# A nanobody against a Malvaceae EF-hand protein, substitution by substitution

A phenylalanine sat on a loop of the target, with a leucine beside it and a helix rich in arginines just beyond. This was our site, on an EF-hand domain-containing protein from Malvaceae, possibly a single domain of it. All the structures and binding outcomes here were computed by a model, and none was measured.

The target: MVYNVPKGSELPNKKQLRKVFLDCDVDDNNVLTKEEIKNAFDRFGSLFPGFRAWRALKRADKNKDGCISLDELDNLIDYAYKRGYFNVG

The starting nanobody, numbered sequentially along its chain: QVQLVETGGGLVQPGGSLRLSCAASGFTFKYEAFGWARQVPGKGLEWVSYIDDDSETKYQDSVKGRFTISRDNAKSTVYLQMNSLKPEDTAVYYCATEYRDGYTGRRENSWGQGTQVTVSS

Co-folded model of the target and the binder:
Amino acid sequence: MVYNVPKGSELPNKKQLRKVFLDCDVDDNNVLTKEEIKNAFDRFGSLFPGFRAWRALKRADKNKDGCISLDELDNLIDYAYKRGYFNVG
Amino acid sequence: QVQLVETGGGLVQPGGSLRLSCAASGFTFKYEAFGWARQVPGKGLEWVSYIDDDSETKYQDSVKGRFTISRDNAKSTVYLQMNSLKPEDTAVYYCATEYRDGYTGRRENSWGQGTQVTVSS
Repeated sequence: MVYNVPKGSELPNKKQLRKVFLDCDVDDNNVLTKEEIKNAFDRFGSLFPGFRAWRALKRADKNKDGCISLDELDNLIDYAYKRGYFNVG
Repeated sequence: QVQLVETGGGLVQPGGSLRLSCAASGFTFKYEAFGWARQVPGKGLEWVSYIDDDSETKYQDSVKGRFTISRDNAKSTVYLQMNSLKPEDTAVYYCATEYRDGYTGRRENSWGQGTQVTVSS
């Protein structure tokens, strides 16, 4: 099956991924909760955004506090980037 | 073409067991996570179990201890072993995946056509 996708998307733009995750920080406290991460994966079109959030936390939450701080955000972006998530618009 | 094909459904008495299979093709199986969802009559679709590419699993509370999801990367197949079946487990069971499309590099979704499980006394 061939999908119509914009040609400028050879690789995902990590800045676009960062913007989506930061936009999901609804209280602007510089910490992303599991629910905020789930909402981001839902916006990416994931079938299982809750499972993705849970897995992303296990891989990105280095200090094991159950949230993603801005210091850990690059790890979360890397998780999404390696799995092919793009901001479609 | 990406395909997911479920098999193994059927009619079983309460307390019985069934093993569902989801044969996958058209993408690199070992890199992808899978889930089993079910459509219960008169209710919406609900997720039952998940398995990640590293074989880590998660279950809906109502099936923990009774259902086991597993994968065989060599056969490109995901399984759902369902033990101690109850009438409320009656549903059409679907496997689903997100895969990375080799042409666009984007995450895409695929669903099987489903297999009926009926648990009836």

In the starting model, the target's loop residues L47 and F48 lay against the nanobody's framework, CDR2 and CDR3. Acidic CDR2 side chains faced the target's R52, R55 and R59, while CDR3 also reached a second target loop around Y85. Each mutant was built on, and compared with, the best design so far, which we will call the template. All substitutions were in the nanobody.

## I51W, A96M and E98L

Together, I51W, A96M and E98L were expected to weaken binding greatly. The model could not place this mutant reliably. In the template, CDR3's E98 hydrogen-bonded to the target's S46, Y85 and L47 backbone and formed a salt bridge with its R52. A leucine side chain can do none of that, though the added bulk at nanobody positions 51 and 96 may also have mattered.

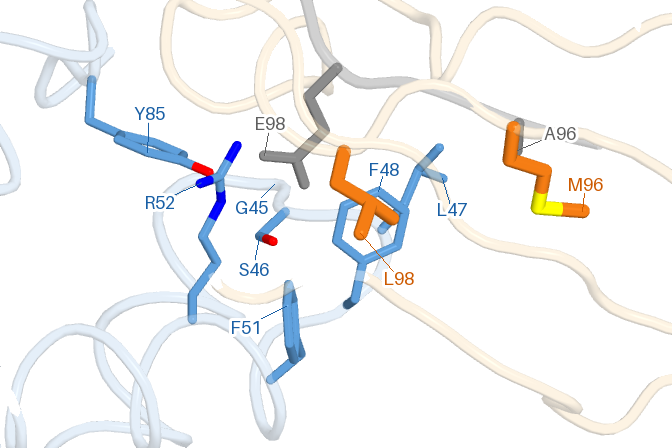
E98L and A96M laid onto the template's pose near target L47, F48 and R52, with old side chains gray, new ones orange and target residues blue. The close-ups each come from a single predicted structure, whose polar contacts are dashed; the text counts only contacts that most of the models share.

## E98Y, R106K and S110Y

The likely effect of E98Y, R106K and S110Y, all in CDR3, was much weaker predicted binding. No dependable pose emerged. Tyrosine kept a hydrogen-bonding group at position 98, but lacked the charge to pair with the target's R52. The nanobody's R106 had rested on target F86 and V88, while its S110 had no regular partner.

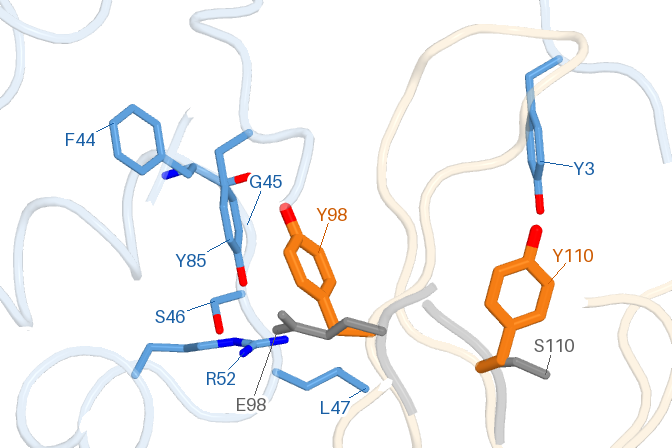
E98Y and S110Y laid onto the template's pose near target S46, R52 and Y85.

## D54N, E98F and R100F

By prediction, D54N, E98F and R100F strongly disfavored complex formation. The pose was again uncertain. Gone were the charges with which the nanobody's D54 held target R55 and R59 and its E98 held target R52, as was the arginine that bonded to the target's Y81 backbone. Any of these losses could have contributed.

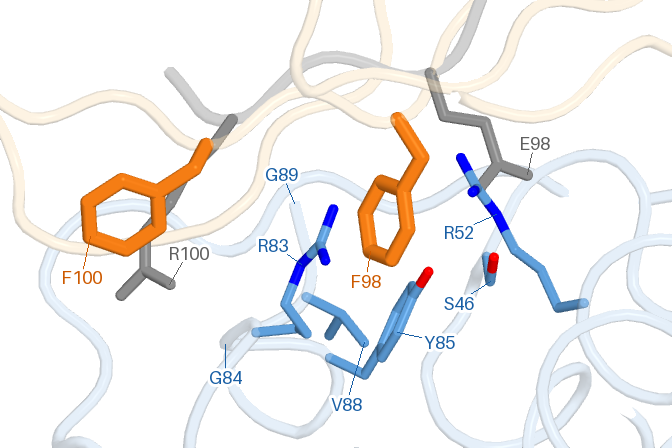
E98F and R100F with target S46, R52, R83 and Y85.

## Y99Q

Y99Q was expected to leave binding about as it was. Neither tyrosine nor glutamine made lasting contact with the target from this CDR3 position, which probably explains the indifference. The starting design remained the template.

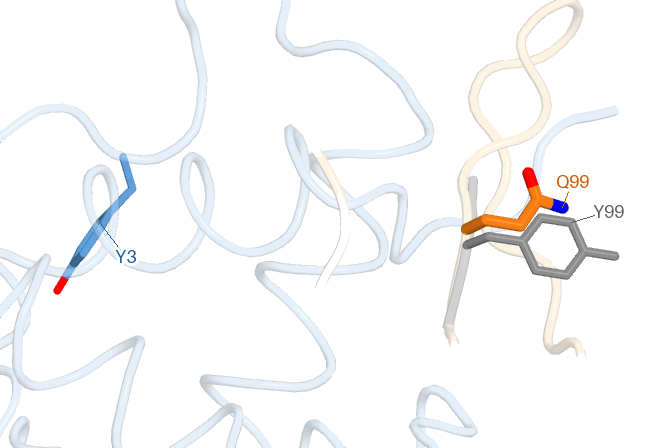
Y99Q with target Y3.

## G102L, R106T and R107K

The likely effect of G102L, R106T and R107K in CDR3 was stronger predicted binding. The nanobody's R107 had sat close to the target's R52, positive against positive. K107 avoided that encounter, kept the backbone hydrogen bond with target G84, and bonded to the target's G45 backbone in place of R83's. T106 still lay against target F86, L102 had no steady partner, and the nanobody's D52 gained a salt bridge to target R59.

Relief of repulsion was a plausible cause, but no substitution was tested alone. All three were carried into the new template.

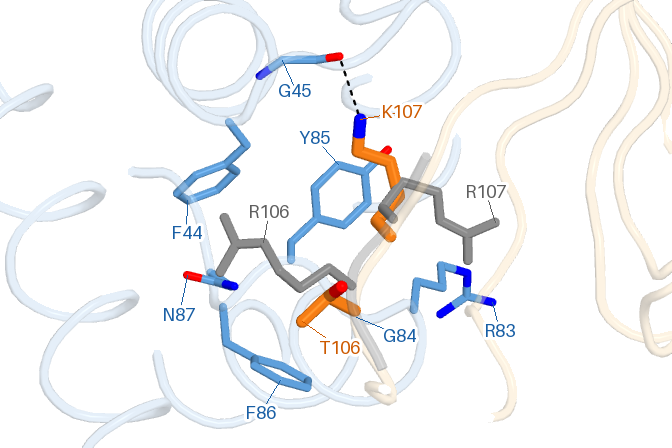
R107K and R106T with target G45, G84, Y85 and F86.

## D52E

D52E was predicted to disfavor complex formation strongly. In CDR2, the aspartate had rested on the target's F51 and paired with its R55 and R59. Glutamate paired instead with target R52 and R83 and hydrogen-bonded to Y79. The charge was the same and the side chain only one carbon longer, so reach, and the choice of arginine partners, seemed to matter.

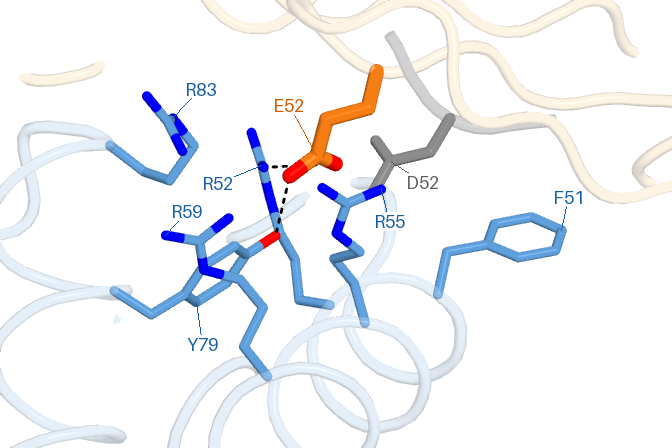
D52E among target R52, R55, R59, Y79 and R83.

## Y50V, D52E and R100E

Y50V, D52E and R100E were expected to weaken binding sharply. The model found no convincing arrangement. D52E had already been costly alone. Here it came with the loss of CDR2's Y50 ring, which lay against target F48 and F51, and a charge reversal at CDR3's R100, which in this template bonded to the target's K82 backbone.

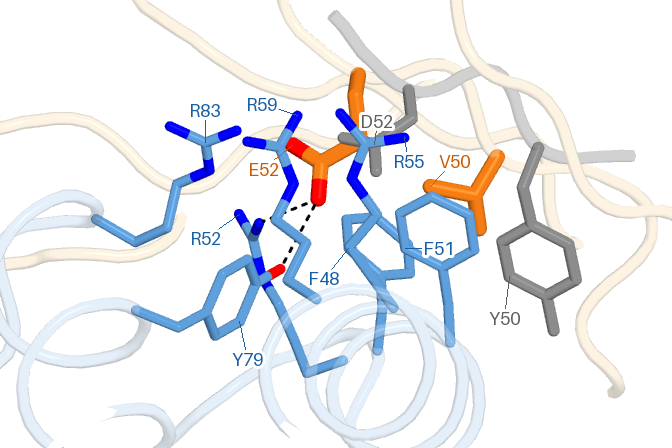
D52E and Y50V with target F48, F51, R55 and R59.

## Y50R, D53N and D54E

The likely effect of Y50R, D53N and D54E in CDR2 was a large drop in predicted binding. R50 still met the target's F48 and F51, and E54 kept the salt bridges to its R55 and R59. Neutral N53, however, lost the pairing with target R59 and R83, and the nanobody's D52 and E56 let go of target R59 and K58, respectively. A less negative CDR2 probably suited this basic surface poorly.

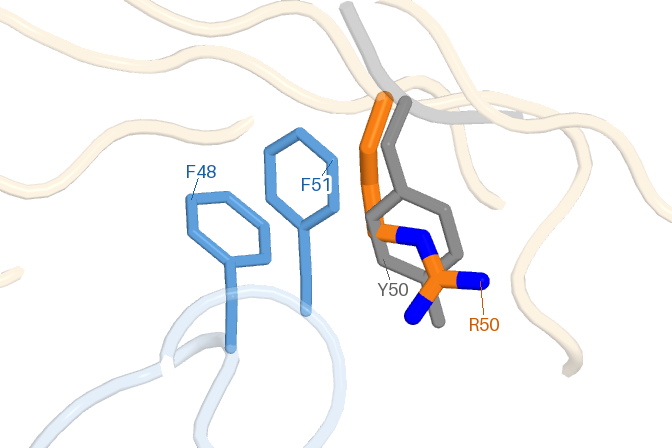
Y50R against target F48 and F51.

## A33M

A33M was predicted to favor complex formation. This CDR1 alanine had reached only the target's F48, whereas methionine also lay against its F51, R52 and R55. A long, flexible, nonpolar side chain can fit between aromatic rings and the hydrocarbon stems of arginines. That extra packing apparently outweighed the lost contacts of nanobody D53 with target R83 and nanobody K58 with target W54. M33 joined the template.

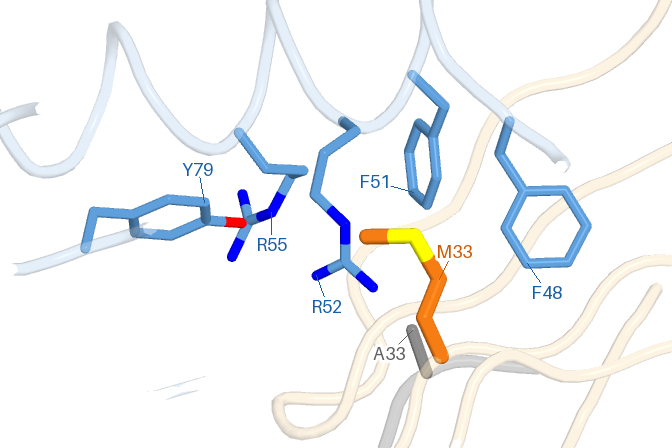
A33M with target F48, F51, R52 and R55.

## F34Y, D53L and T97S

F34Y, D53L and T97S were expected to weaken binding severely. No trustworthy pose was obtained. The nanobody's F34 and T97 had only grazed the target's F48 loop, while its D53 had paired with target R59. Losing that charge was one possible cause, and disturbed packing within the nanobody was another.

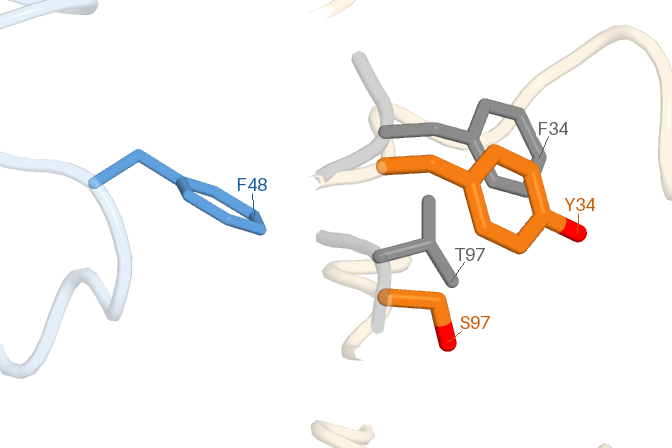
T97S and F34Y near target F48.

## M33D

The likely effect of M33D was that modelled binding became far weaker. Aspartate formed salt bridges with the target's R52 and R83 and still touched F51, but gave up the packing on F48 and R55. In CDR2, D52 lost its bridge to target R59, and D54 its bridge to target R55. As with D52E, new charge pairs did not appear to make up for the contacts they replaced.

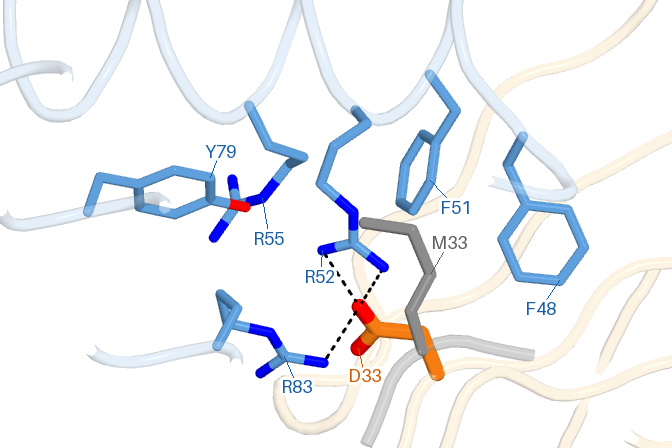
M33D with target F48, F51, R52 and R83.

## D53N, R100G and T106I

D53N, R100G and T106I strongly disfavored complex formation in the prediction. N53 lost the salt bridge to target R59. Glycine gave up R100's hold on target K82, R83 and G84, and I106 made no lasting contact. The nanobody's K107 also lost its bonds to target G45 and G84 and came close to the positive R52. Both CDR2 and CDR3 seemed to have loosened their grip.

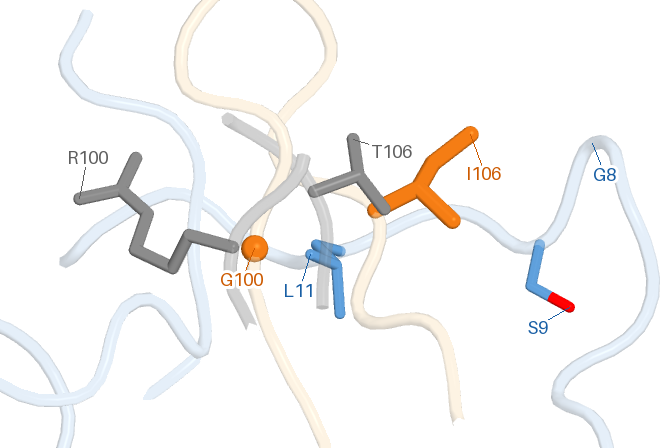
R100G and T106I, with the template laid onto the mutant's pose, and target G8, S9 and L11.

## D54Q, E98Y and G105Y

D54Q, E98Y and G105Y were expected to weaken binding greatly. The model settled on no reliable pose. The nanobody lost the acids that paired with target R52, R55 and R59, and gained a ring where its G105 had brushed target G84 and F86. The result fitted a need for E98 without isolating it.

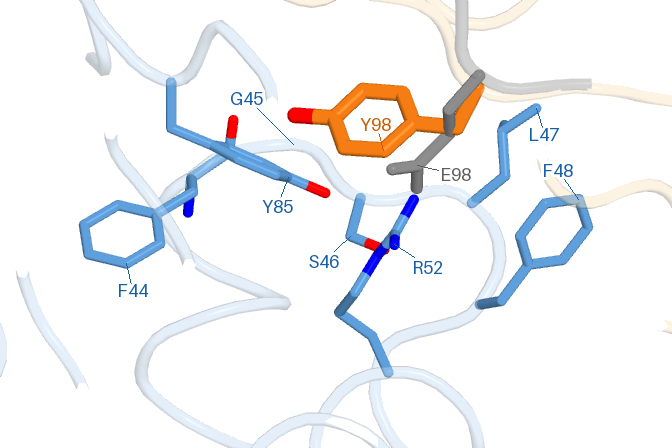
E98Y laid onto the template's pose near target S46, L47, R52 and Y85.

## F34P, Y50V and S110L

The likely effect of F34P, Y50V and S110L was weaker predicted binding, though the drop was not severe. V50 still met target F48 and F51, and L110 only skimmed target L47, as serine had. P34 lost a faint contact with target F48. Meanwhile, the nanobody's M33 came off target F48 and its W47 off target L47. Proline may have distorted the strand carrying M33, or valine may have filled its space less well.

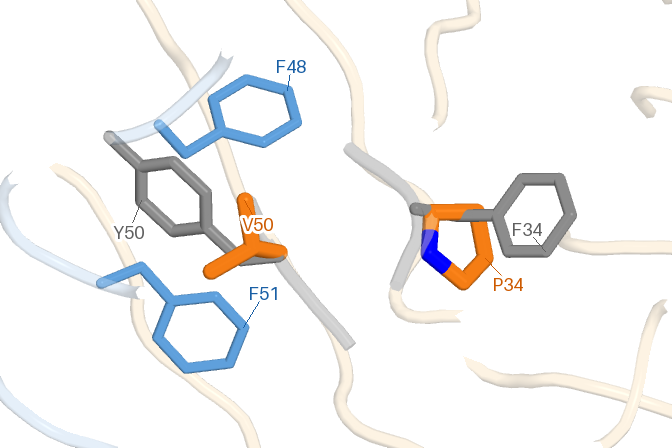
Y50V and F34P with target F48 and F51.

## F34G, Y50F and T57D

F34G, Y50F and T57D were predicted to disfavor complex formation strongly. The local contacts hardly explained this: F50 kept the packing on target F48 and F51, while G34 and D57 stayed marginal. The nanobody's M33 did lose target R55, and its R100 stopped packing on target K82. Removing the F34 ring may have unsettled the nanobody's core.

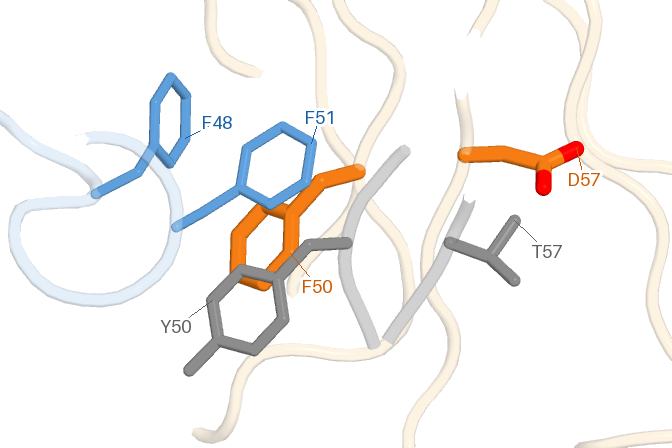
Y50F and T57D near target F48 and F51.

## A96F

A96F alone was expected to weaken binding drastically. The complex could no longer be modelled with confidence. This alanine, at the base of CDR3, had lain just within reach of the target's L47 and F48, so there was probably too little room for a ring.

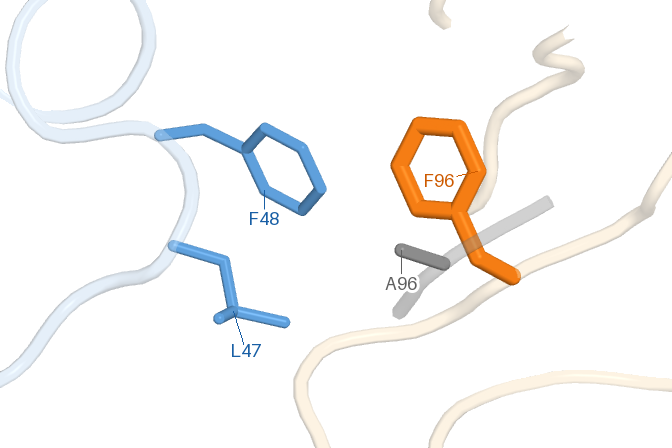
A96F beside target L47 and F48.

## K58P, A96V and T106A

The likely effect of K58P, A96V and T106A was much weaker predicted binding. Locally, little looked amiss. CDR2's P58 removed a positive charge near target K34 and lay against target F51 and W54, while V96 met target F48 and A106 met target F86. Yet the nanobody's M33 and D52 both lost packing on target R55, and D52 lost its bridge to target R59. Proline, or extra bulk at position 96, may have shifted the fit.

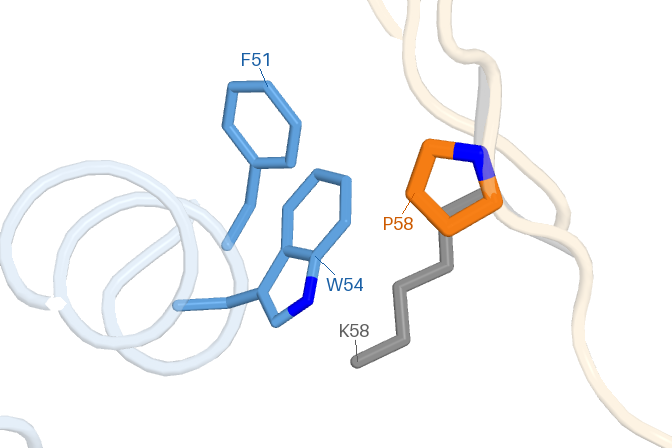
K58P with target F51 and W54, the template laid onto the mutant's pose.

## G35R, Y50R and T104D

G35R, Y50R and T104D were predicted to disfavor complex formation heavily. The mutant had no well-defined pose. The nanobody's G35 and Y50 had both bordered target F48, so arginines there probably brought bulk and charge to a greasy patch. CDR3's T104 had only brushed target F86.

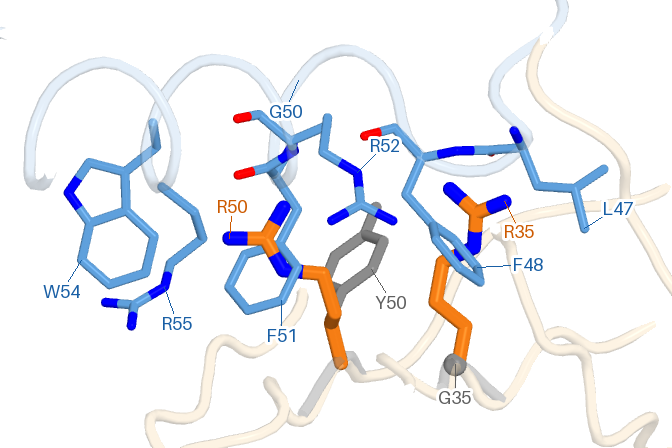
Y50R and G35R laid onto the template's pose near target L47, F48, F51 and R52.

## What the predictions favored

The best design carried A33M, G102L, R106T and R107K. It was predicted to bind far better than the starting nanobody, with moderate confidence in the modelled interface.

Its sequence: QVQLVETGGGLVQPGGSLRLSCAASGFTFKYEMFGWARQVPGKGLEWVSYIDDDSETKYQDSVKGRFTISRDNAKSTVYLQMNSLKPEDTAVYYCATEYRDLYTGTKENSWGQGTQVTVSS

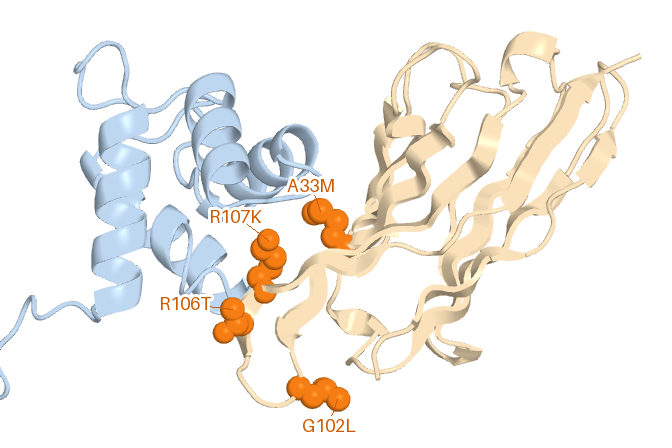
The final complex, with the target pale blue, the nanobody pale orange and the side chains that differ from the start as orange spheres.

Around the target's L47, F48 and F51, the predictions favored a close, largely nonpolar fit. The nanobody supplied it with Y50, the framework's W47 and W111, and M33, where methionine did better than alanine or aspartate. Nanobody position 96 appeared to need a small side chain.

Against the target's R55 and R59, they favored the aspartates at nanobody positions 52, 53 and 54, although only position 52 was tested alone. In CDR3, they favored keeping E98 within its hydrogen-bond network beside target R52, and R100 and K107 along the target's K82 to Y85 stretch. That evidence came from combined substitutions, while nanobody position 99 tolerated glutamine on its own.

The changes to avoid were a ring at nanobody position 96, a longer acid at 52 and an acid at 33, and, less certainly, replacing F34 or stripping negative charge from CDR2. Even on this basic target, the predictions favored an acid only where it fitted.